Scientist: The target is lipopolysaccharide heptosyltransferase II from Planctomycetia.

Target sequence: MPDDEAILDSVMSSFFEGWTQNKTCPLFVFNDNAAYGPAKSWGGERFVSLARQLLHAYPDCRIVVHCGPGERDDARSIESALNDSRVRSLADVDKLPFGLSKALLRRASVVITTDSGPRHIAAAFKTPTVVLHGPMDPRLGMSDQKNLIELRKELPCSPCGQRTCPLEHHDCMVGLSVHDVARATGELMAMVSHEGEALPSNLENVE

Starting minibinder sequence: QEFSEEDLEDLEQIVAYIFRIGNEEELEEFAEDIGQQYAEDEDEREDLIEYLEEVYEYLRRQRRRRQ

Backbone model:
Amino acid sequence: MPDDEAILDSVMSSFFEGWTQNKTCPLFVFNDNAAYGPAKSWGGERFVSLARQLLHAYPDCRIVVHCGPGERDDARSIESALNDSRVRSLADVDKLPFGLSKALLRRASVVITTDSGPRHIAAAFKTPTVVLHGPMDPRLGMSDQKNLIELRKELPCSPCGQRTCPLEHHDCMVGLSVHDVARATGELMAMVSHEGEALPSNLENVE
Amino acid sequence: QEFSEEDLEDLEQIVAYIFRIGNEEELEEFAEDIGQQYAEDEDEREDLIEYLEEVYEYLRRQRRRRQ
Repeated sequence: MPDDEAILDSVMSSFFEGWTQNKTCPLFVFNDNAAYGPAKSWGGERFVSLARQLLHAYPDCRIVVHCGPGERDDARSIESALNDSRVRSLADVDKLPFGLSKALLRRASVVITTDSGPRHIAAAFKTPTVVLHGPMDPRLGMSDQKNLIELRKELPCSPCGQRTCPLEHHDCMVGLSVHDVARATGELMAMVSHEGEALPSNLENVE
Repeated sequence: QEFSEEDLEDLEQIVAYIFRIGNEEELEEFAEDIGQQYAEDEDEREDLIEYLEEVYEYLRRQRRRRQ
């Protein structure tokens, strides 16, 4: 664990001026990637719009776009479209070891991710997470965790379980509005802010 | 990429989490993602996927024996 945190701090210091002096700023981590296929993608343009809303709502935040080594192009595209010093992507990092992803996903204030591997990593570490569900059956009541908000669009074609949308519209993912995702992110942020140092012993939303 | 002993322990904990609250299909998707994202070559990818699936099967066998 210390080695992973040291790697993360090195990356974050290279990404963001002043990181070492202020590690308490909100950190949002985006993931649009899944090995399963493109049917699970929300799309770079929607992540760009989400980032703009979050940067407006939390001017001191940092955003990191998560990717694996083979997923750099989509992550870099989001970073480039925003062209904002508060937004960087793992595409900028030469080596992307698993330990870096673990540390990043654990450290995030909120992770916004598709229904893919990073969602399970974040959930296991109890990181506040918004999960964007599309073609796969999310199973009603799949998680009763306070740190997890699962968004799903109800459609006659969903869940289809397909790796590529056979109807070529992707409405199950595209229909998850940027506004709703941003609101879910804000709800998790409000929960984190109220629990500053540790879980409050006397607040009504405990338990 | 070289997975440290700590990485493997954390992966096992994540698999155990998927076993408790998810299902085998979610495990398969997780293993494919981790293998695709982090393995340096096809041999490592196949080994990693097989490893994660073996952890899941071990847990399934343990639950069955307790029933």

Colleague: Every structure and effect here comes from computational prediction, not measurement.

Scientist: What is your verdict on E26Q+E29D in the binder?

Colleague: Favourable; predicted binding goes up, and this mutant becomes the parent sequence. In helix 2, Q26 still lies against target H120 but gives up the salt bridge to target R139. The shorter D29 keeps its salt bridge to target K40 and no longer sits near target D115. Less repulsion may help, though neither substitution is tested alone.

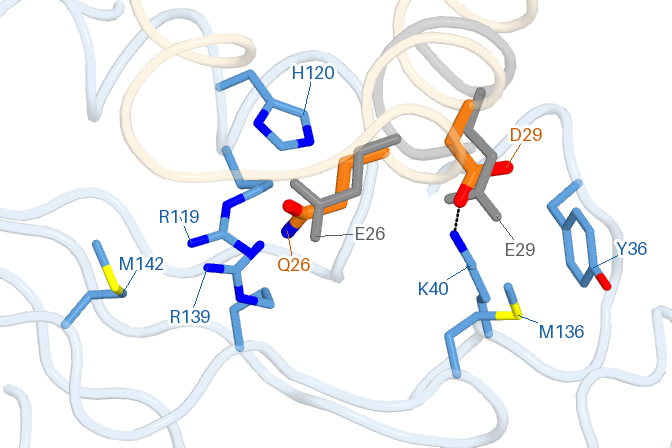
E26Q+E29D near target K40, H120 and R139, with old side chains gray, new ones orange and target residues blue. The close-ups each come from a single predicted structure, whose polar contacts are dashed; the text goes by what most predictions agree on, which may be fewer bonds.

Scientist: Does G22V+N23L weaken or strengthen the grip?

Colleague: It weakens the predicted grip greatly. In the loop between helices 1 and 2, V22 gains contact with target G141 and M142, while L23 trades a faint touch on target R139 for L140. However, binder I14 loses target A124. Glycine and asparagine allow turns that bulky hydrophobic residues adopt poorly, so the loop may be strained.

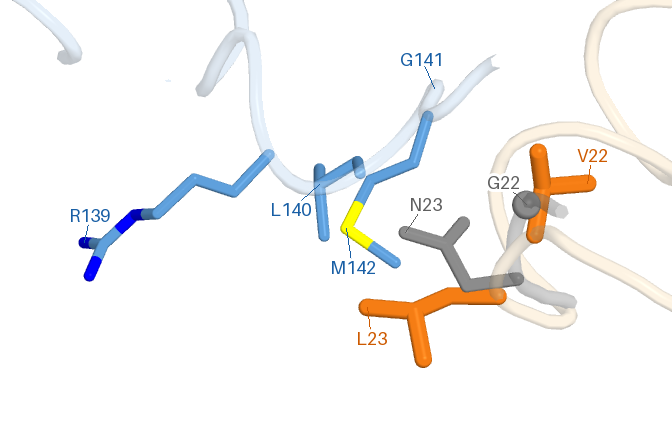
G22V+N23L beside target R139, L140, G141 and M142.

Scientist: Does S4Q undermine what the parent sequence does well?

Colleague: Yes, predicted binding falls. Binder S4, just before helix 1, touches target M1, whereas Q4 finds no stable partner. Serine often caps the start of a helix, so losing that support may matter more than losing the contact.

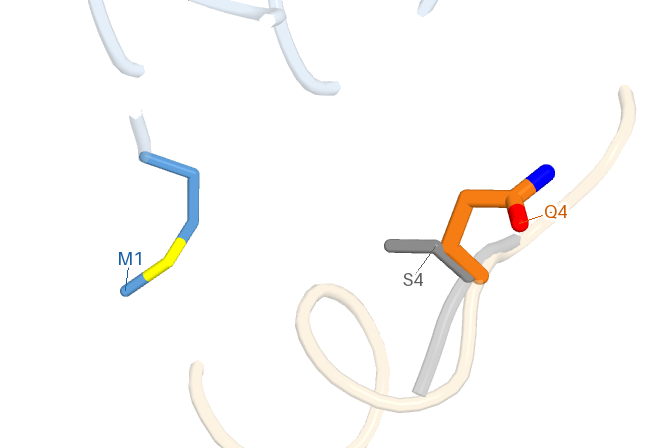
S4Q beside target M1.

Scientist: Is E32D+Q36M worth pursuing?

Colleague: Not for binding, which is predicted to stay about level, so the parent stays. In helix 2, D32 loses the salt bridge to target R163 and only grazes target A35, while M36 rests against A35 as glutamine does. New hydrogen bonds from binder N23 and Q37 to the target backbone may compensate.

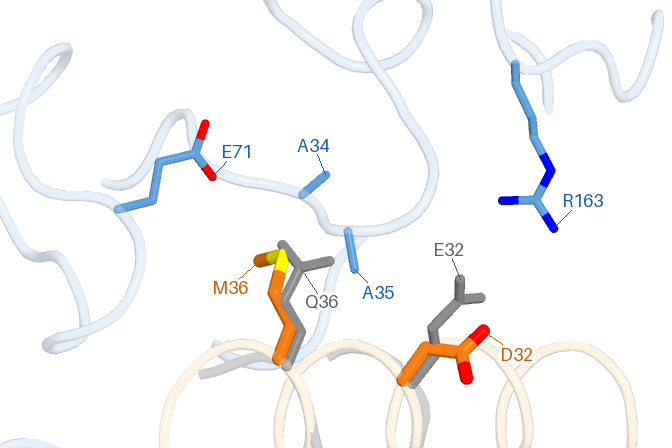
E32D+Q36M near target A35 and R163.

Scientist: How would you judge D33E?

Colleague: Favourably; predicted binding rises, and this is the new parent sequence. Binder D33, in helix 2, hydrogen bonds to the backbone of target A35 and G117. E33 keeps the G117 bond and reaches target N33, despite the nearby negative charge of target E71. Binder D10 also gains a salt bridge to target R106, and binder I34 meets target F98. Although D29 loses its salt bridge, the extra length seems to seat the binder better.

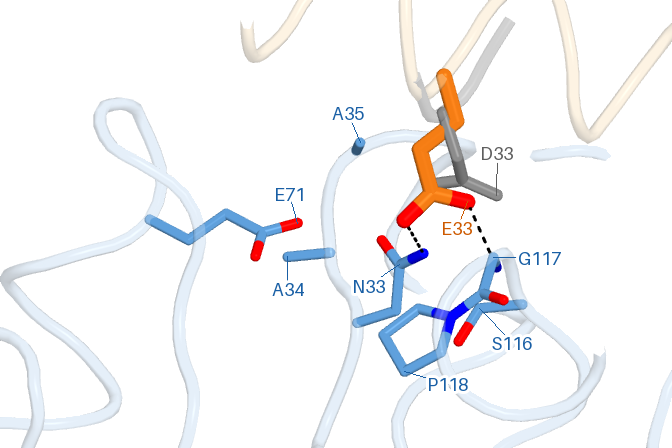
D33E among target N33, A35, E71 and G117.

Scientist: Does L11Q+Y17P loosen or tighten the hold?

Colleague: It loosens the predicted hold drastically, leaving no reliable binding arrangement. In the parent's helix 1, L11 sits against target F98, and Y17 lies over target A123 and A124 while hydrogen bonding to Q145. Glutamine makes a hydrophobic contact polar and proline disrupts helices, so either could be responsible.

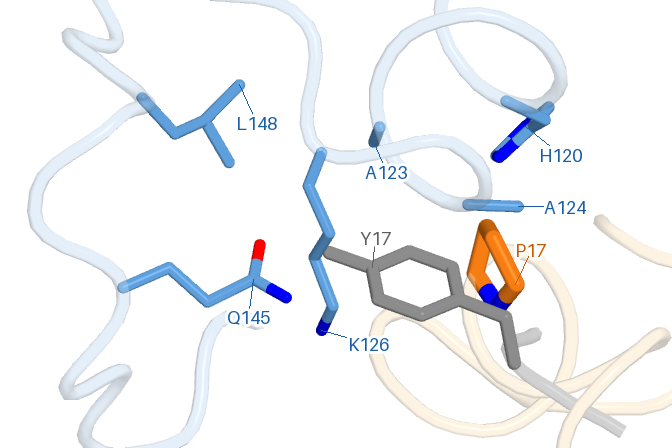
Y17P laid onto the earlier design's pose, near target A123, A124 and Q145.

Scientist: Does N23Y set the parent back?

Colleague: Yes, it is predicted to bind less well. Tyrosine keeps this loop position's contact with target R139, adds H120 and hydrogen bonds to the backbone of P138. Those gains don't explain the decline; perhaps the loop accommodates a large ring poorly.

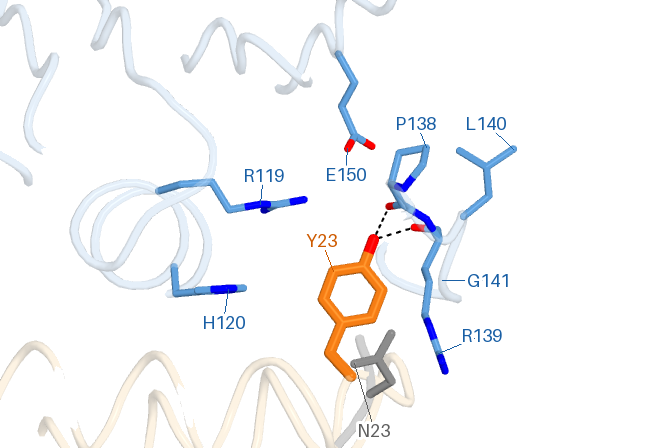
N23Y near target H120, P138 and R139.

Scientist: Is Q37R worth taking forward?

Colleague: No, modelled binding is worse. Binder Q37, in helix 2, fits against the target loop from G68 to E71, hydrogen bonding to E71 and the G70 backbone. Arginine makes a salt bridge with E71 but loses the backbone bond and the P69 contact. Fit appears to count for more than charge pairing here.

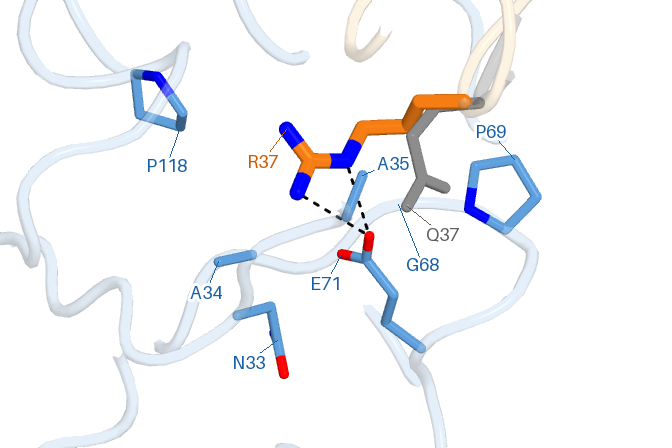
Q37R beside target G68, P69 and E71.

Scientist: What is the verdict on I14A?

Colleague: Unfavourable; predicted binding goes down. From helix 1, I14 nestles against target H120, I121 and A124, while alanine reaches only H120. The smaller side chain probably leaves this largely hydrophobic patch underfilled.

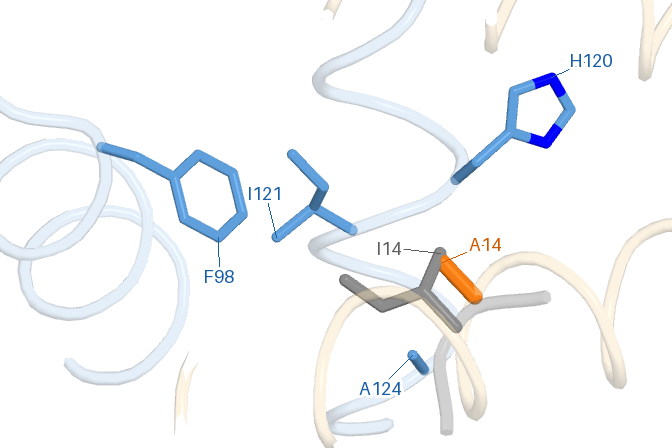
I14A facing target H120, I121 and A124.

Scientist: Is the grip weaker or stronger with L11M+E33D?

Colleague: Weaker, in the prediction. M11 still touches target F98. D33 regains its bond to the target A35 backbone but loses target N33, and binder D10 loses target R106. This reverses the earlier gain at position 33, so I suspect the aspartate, though methionine may contribute.

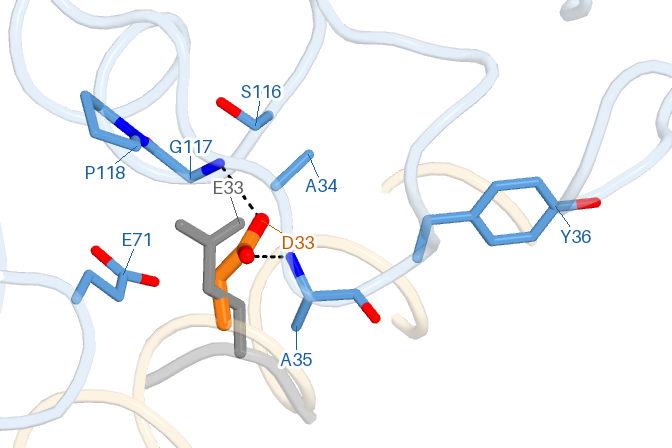
E33D near target A35, E71, S116 and G117.

Scientist: Does I14L+E33R undercut the parent?

Colleague: Yes, predicted binding drops sharply and the binder shifts. L14 only brushes target I121 and A124. R33 abandons target N33 and G117 for a salt bridge with D115, close to the positive K40. Altered branching at 14 and reversed charge at 33 could each unseat the binder.

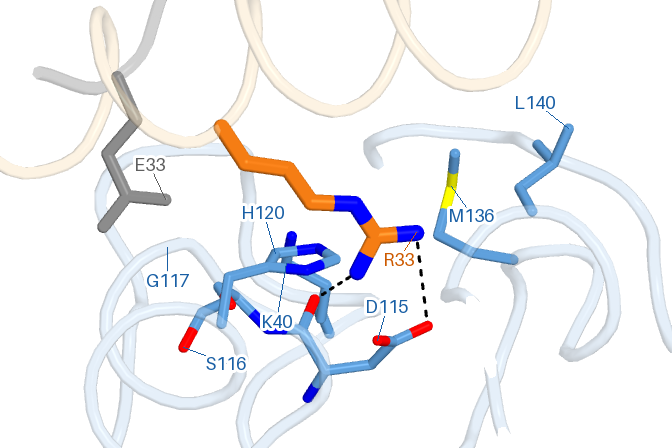
E33R near target K40, D115 and S116.

Scientist: Is there any reason to pursue E25T?

Colleague: Not for binding; the prediction is essentially unchanged, and the parent stays. E25, early in helix 2, only skims target M136 and R139, and threonine has no lasting contact, so there seems little to lose.

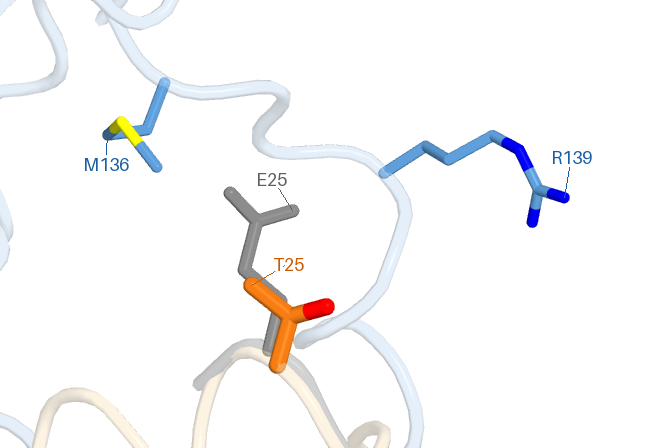
E25T near target M136 and R139.

Scientist: How do you rate Q37L+Y38T?

Colleague: Very unfavourably; predicted binding falls steeply. Leucine cannot make glutamine's hydrogen bonds to target G70 and E71, and touches H66 instead. Binder Y38 spans target P69, P97 and F98 and hydrogen bonds to S101, whereas threonine retains only F98. Both losses plausibly weaken this end of helix 2.

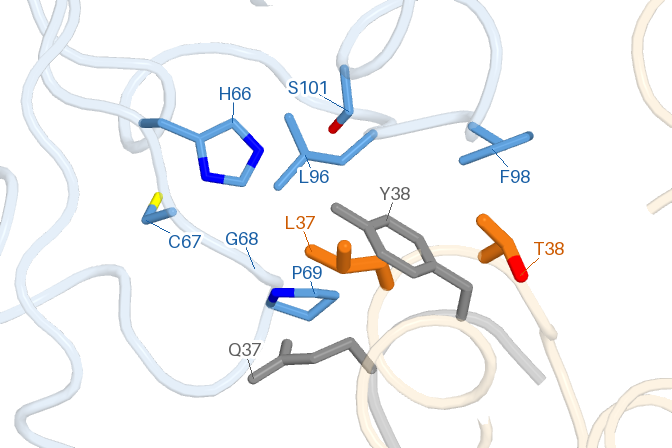
Q37L+Y38T near target H66, P69, F98 and S101.

Scientist: Does L11E weaken or strengthen binding?

Colleague: It is predicted to weaken it greatly. Glutamate leaves target F98 for a salt bridge with K102, the binder moves, and binder F3 also loses F98. A charge appears to be a poor replacement for leucine against that aromatic ring.

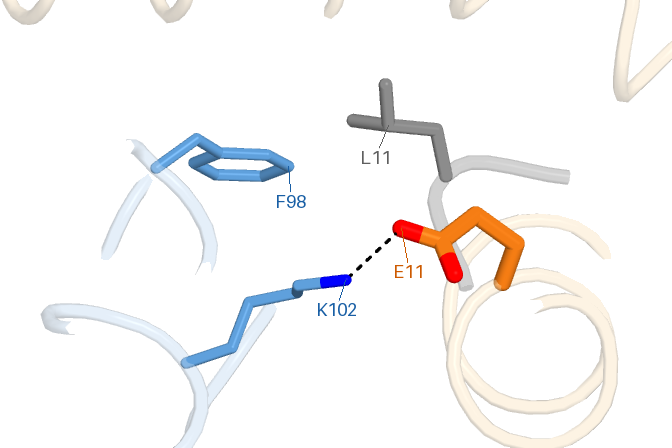
L11E beside target F98 and K102.

Scientist: Does Q26E+E33D erode what the parent has?

Colleague: Yes, predicted binding declines. Both positions return to their starting residues. E26 touches target H120 as glutamine does, without recovering its salt bridge to R139. D33 again loses target N33, and binder D10 again loses target R106, consistent with glutamate suiting position 33 better.

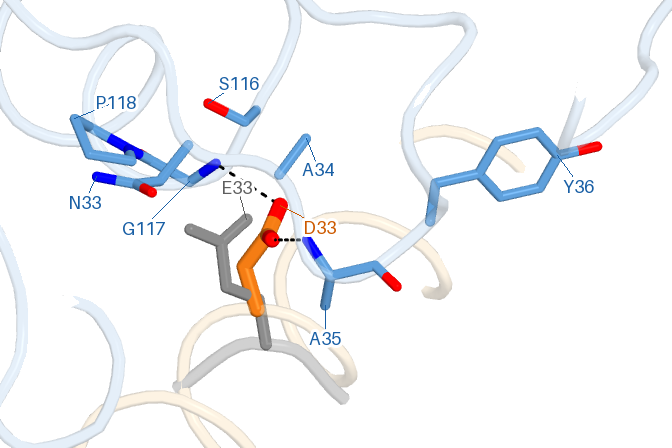
E33D among target N33, A35, S116 and G117.

Scientist: Is the D7Y+L11W mutant worth pursuing?

Colleague: No, predicted binding is far worse, with no dependable placement on the target. In the parent's helix 1, D7 forms a salt bridge with target K102 and joins L11 against target F98. The substitutions remove that charge and may crowd F98 with large rings.

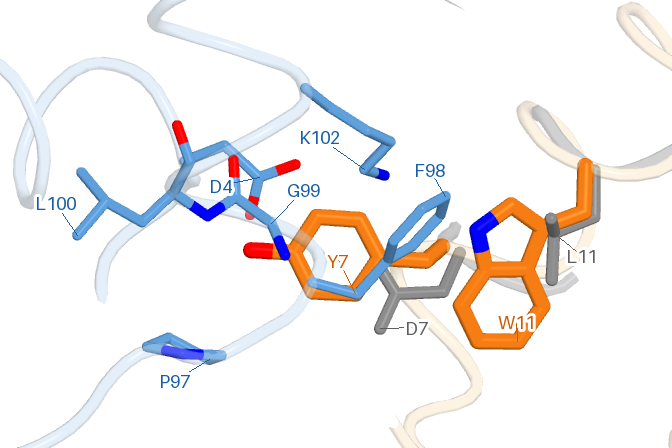
D7Y+L11W laid onto the earlier design's pose, near target F98 and K102.

Scientist: What verdict does E9R+I21H get?

Colleague: Favourable; predicted binding improves, making this the parent sequence. Position 9, in helix 1, has no stable target contact with either residue. At the end of that helix, H21 reaches target Q145, which isoleucine does not. That polar contact may help, but so might R9 making the binder less negative.

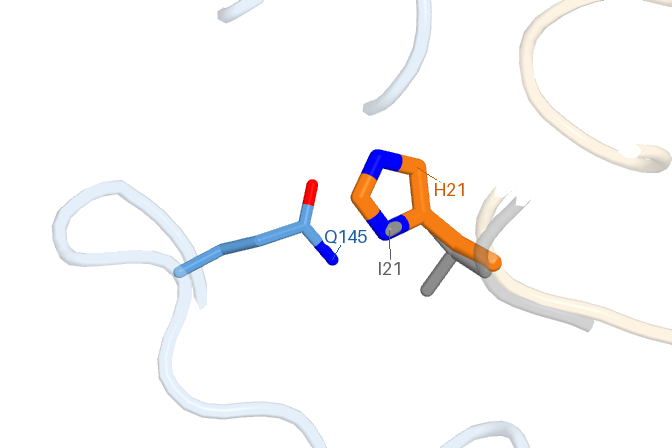
I21H beside target Q145.

Scientist: Does N23S+E50Q loosen or tighten the grip?

Colleague: Neither; the predicted grip is about the same, so the parent stays. In this parent, N23 touches target L140, while S23 just grazes R139. Position 50, in helix 3, makes no steady target contact either way. The loop seems to tolerate a small polar replacement.

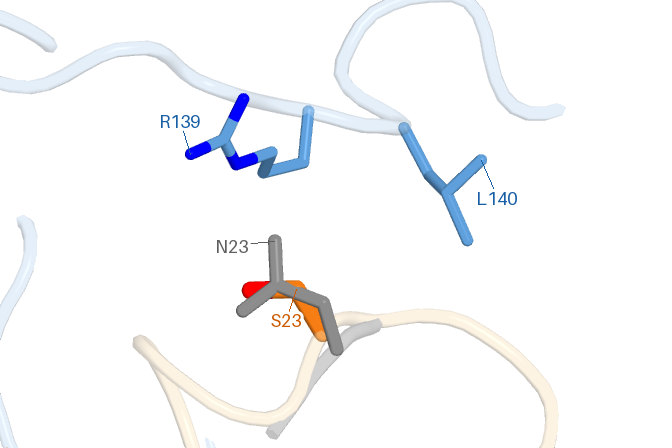
N23S beside target R139 and L140.

Scientist: Which design comes out best overall?

Colleague: The one carrying E9R+I21H+E26Q+E29D+D33E. It is predicted to bind far better than the start, with a confidently modelled interface.

Final sequence: QEFSEEDLRDLEQIVAYIFRHGNEEQLEDFAEEIGQQYAEDEDEREDLIEYLEEVYEYLRRQRRRRQ

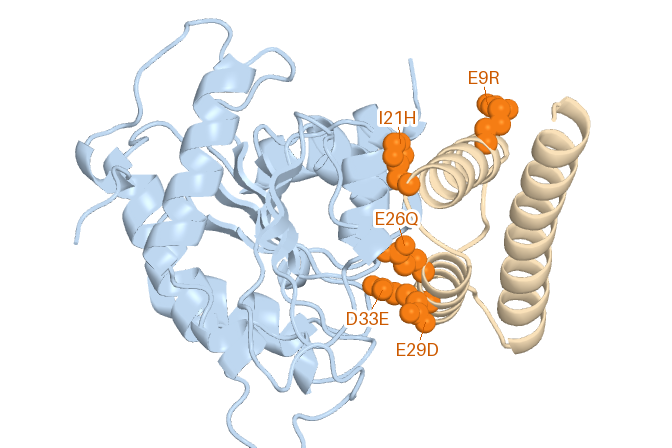
The final complex, with the target pale blue, the binder pale orange and side chains that differ from the start as orange spheres.

Scientist: What does this target want from a binder?

Colleague: The predictions favour well-fitted hydrophobic side chains from helices 1 and 2: binder L11 against target F98, supported by F3 and I34, and binder I14 and F30 against target H120 and I121. Binder Y17 and Y38 each combine an aromatic surface with a hydrogen bond, to target Q145 and S101 respectively.

Around these, they favour polar groups with suitable reach: glutamate at 33 for target N33 and G117, and glutamine at 37 for target G70 and E71. Acidic binder residues at 7 and 10 pair with target K102, and D10 also with R106. Q26 with D29, and R9 with H21, are supported only as pairs.

The predictions argue against a charge at 11, shrinking 14, lengthening S4, bulk in the loop at 22 and 23, and probably proline within helix 1 or large rings at 7 and 11. They also discourage trading a fitted contact for a salt bridge, since the mutants that do so at 11, 33 and 37 are all predicted to bind worse.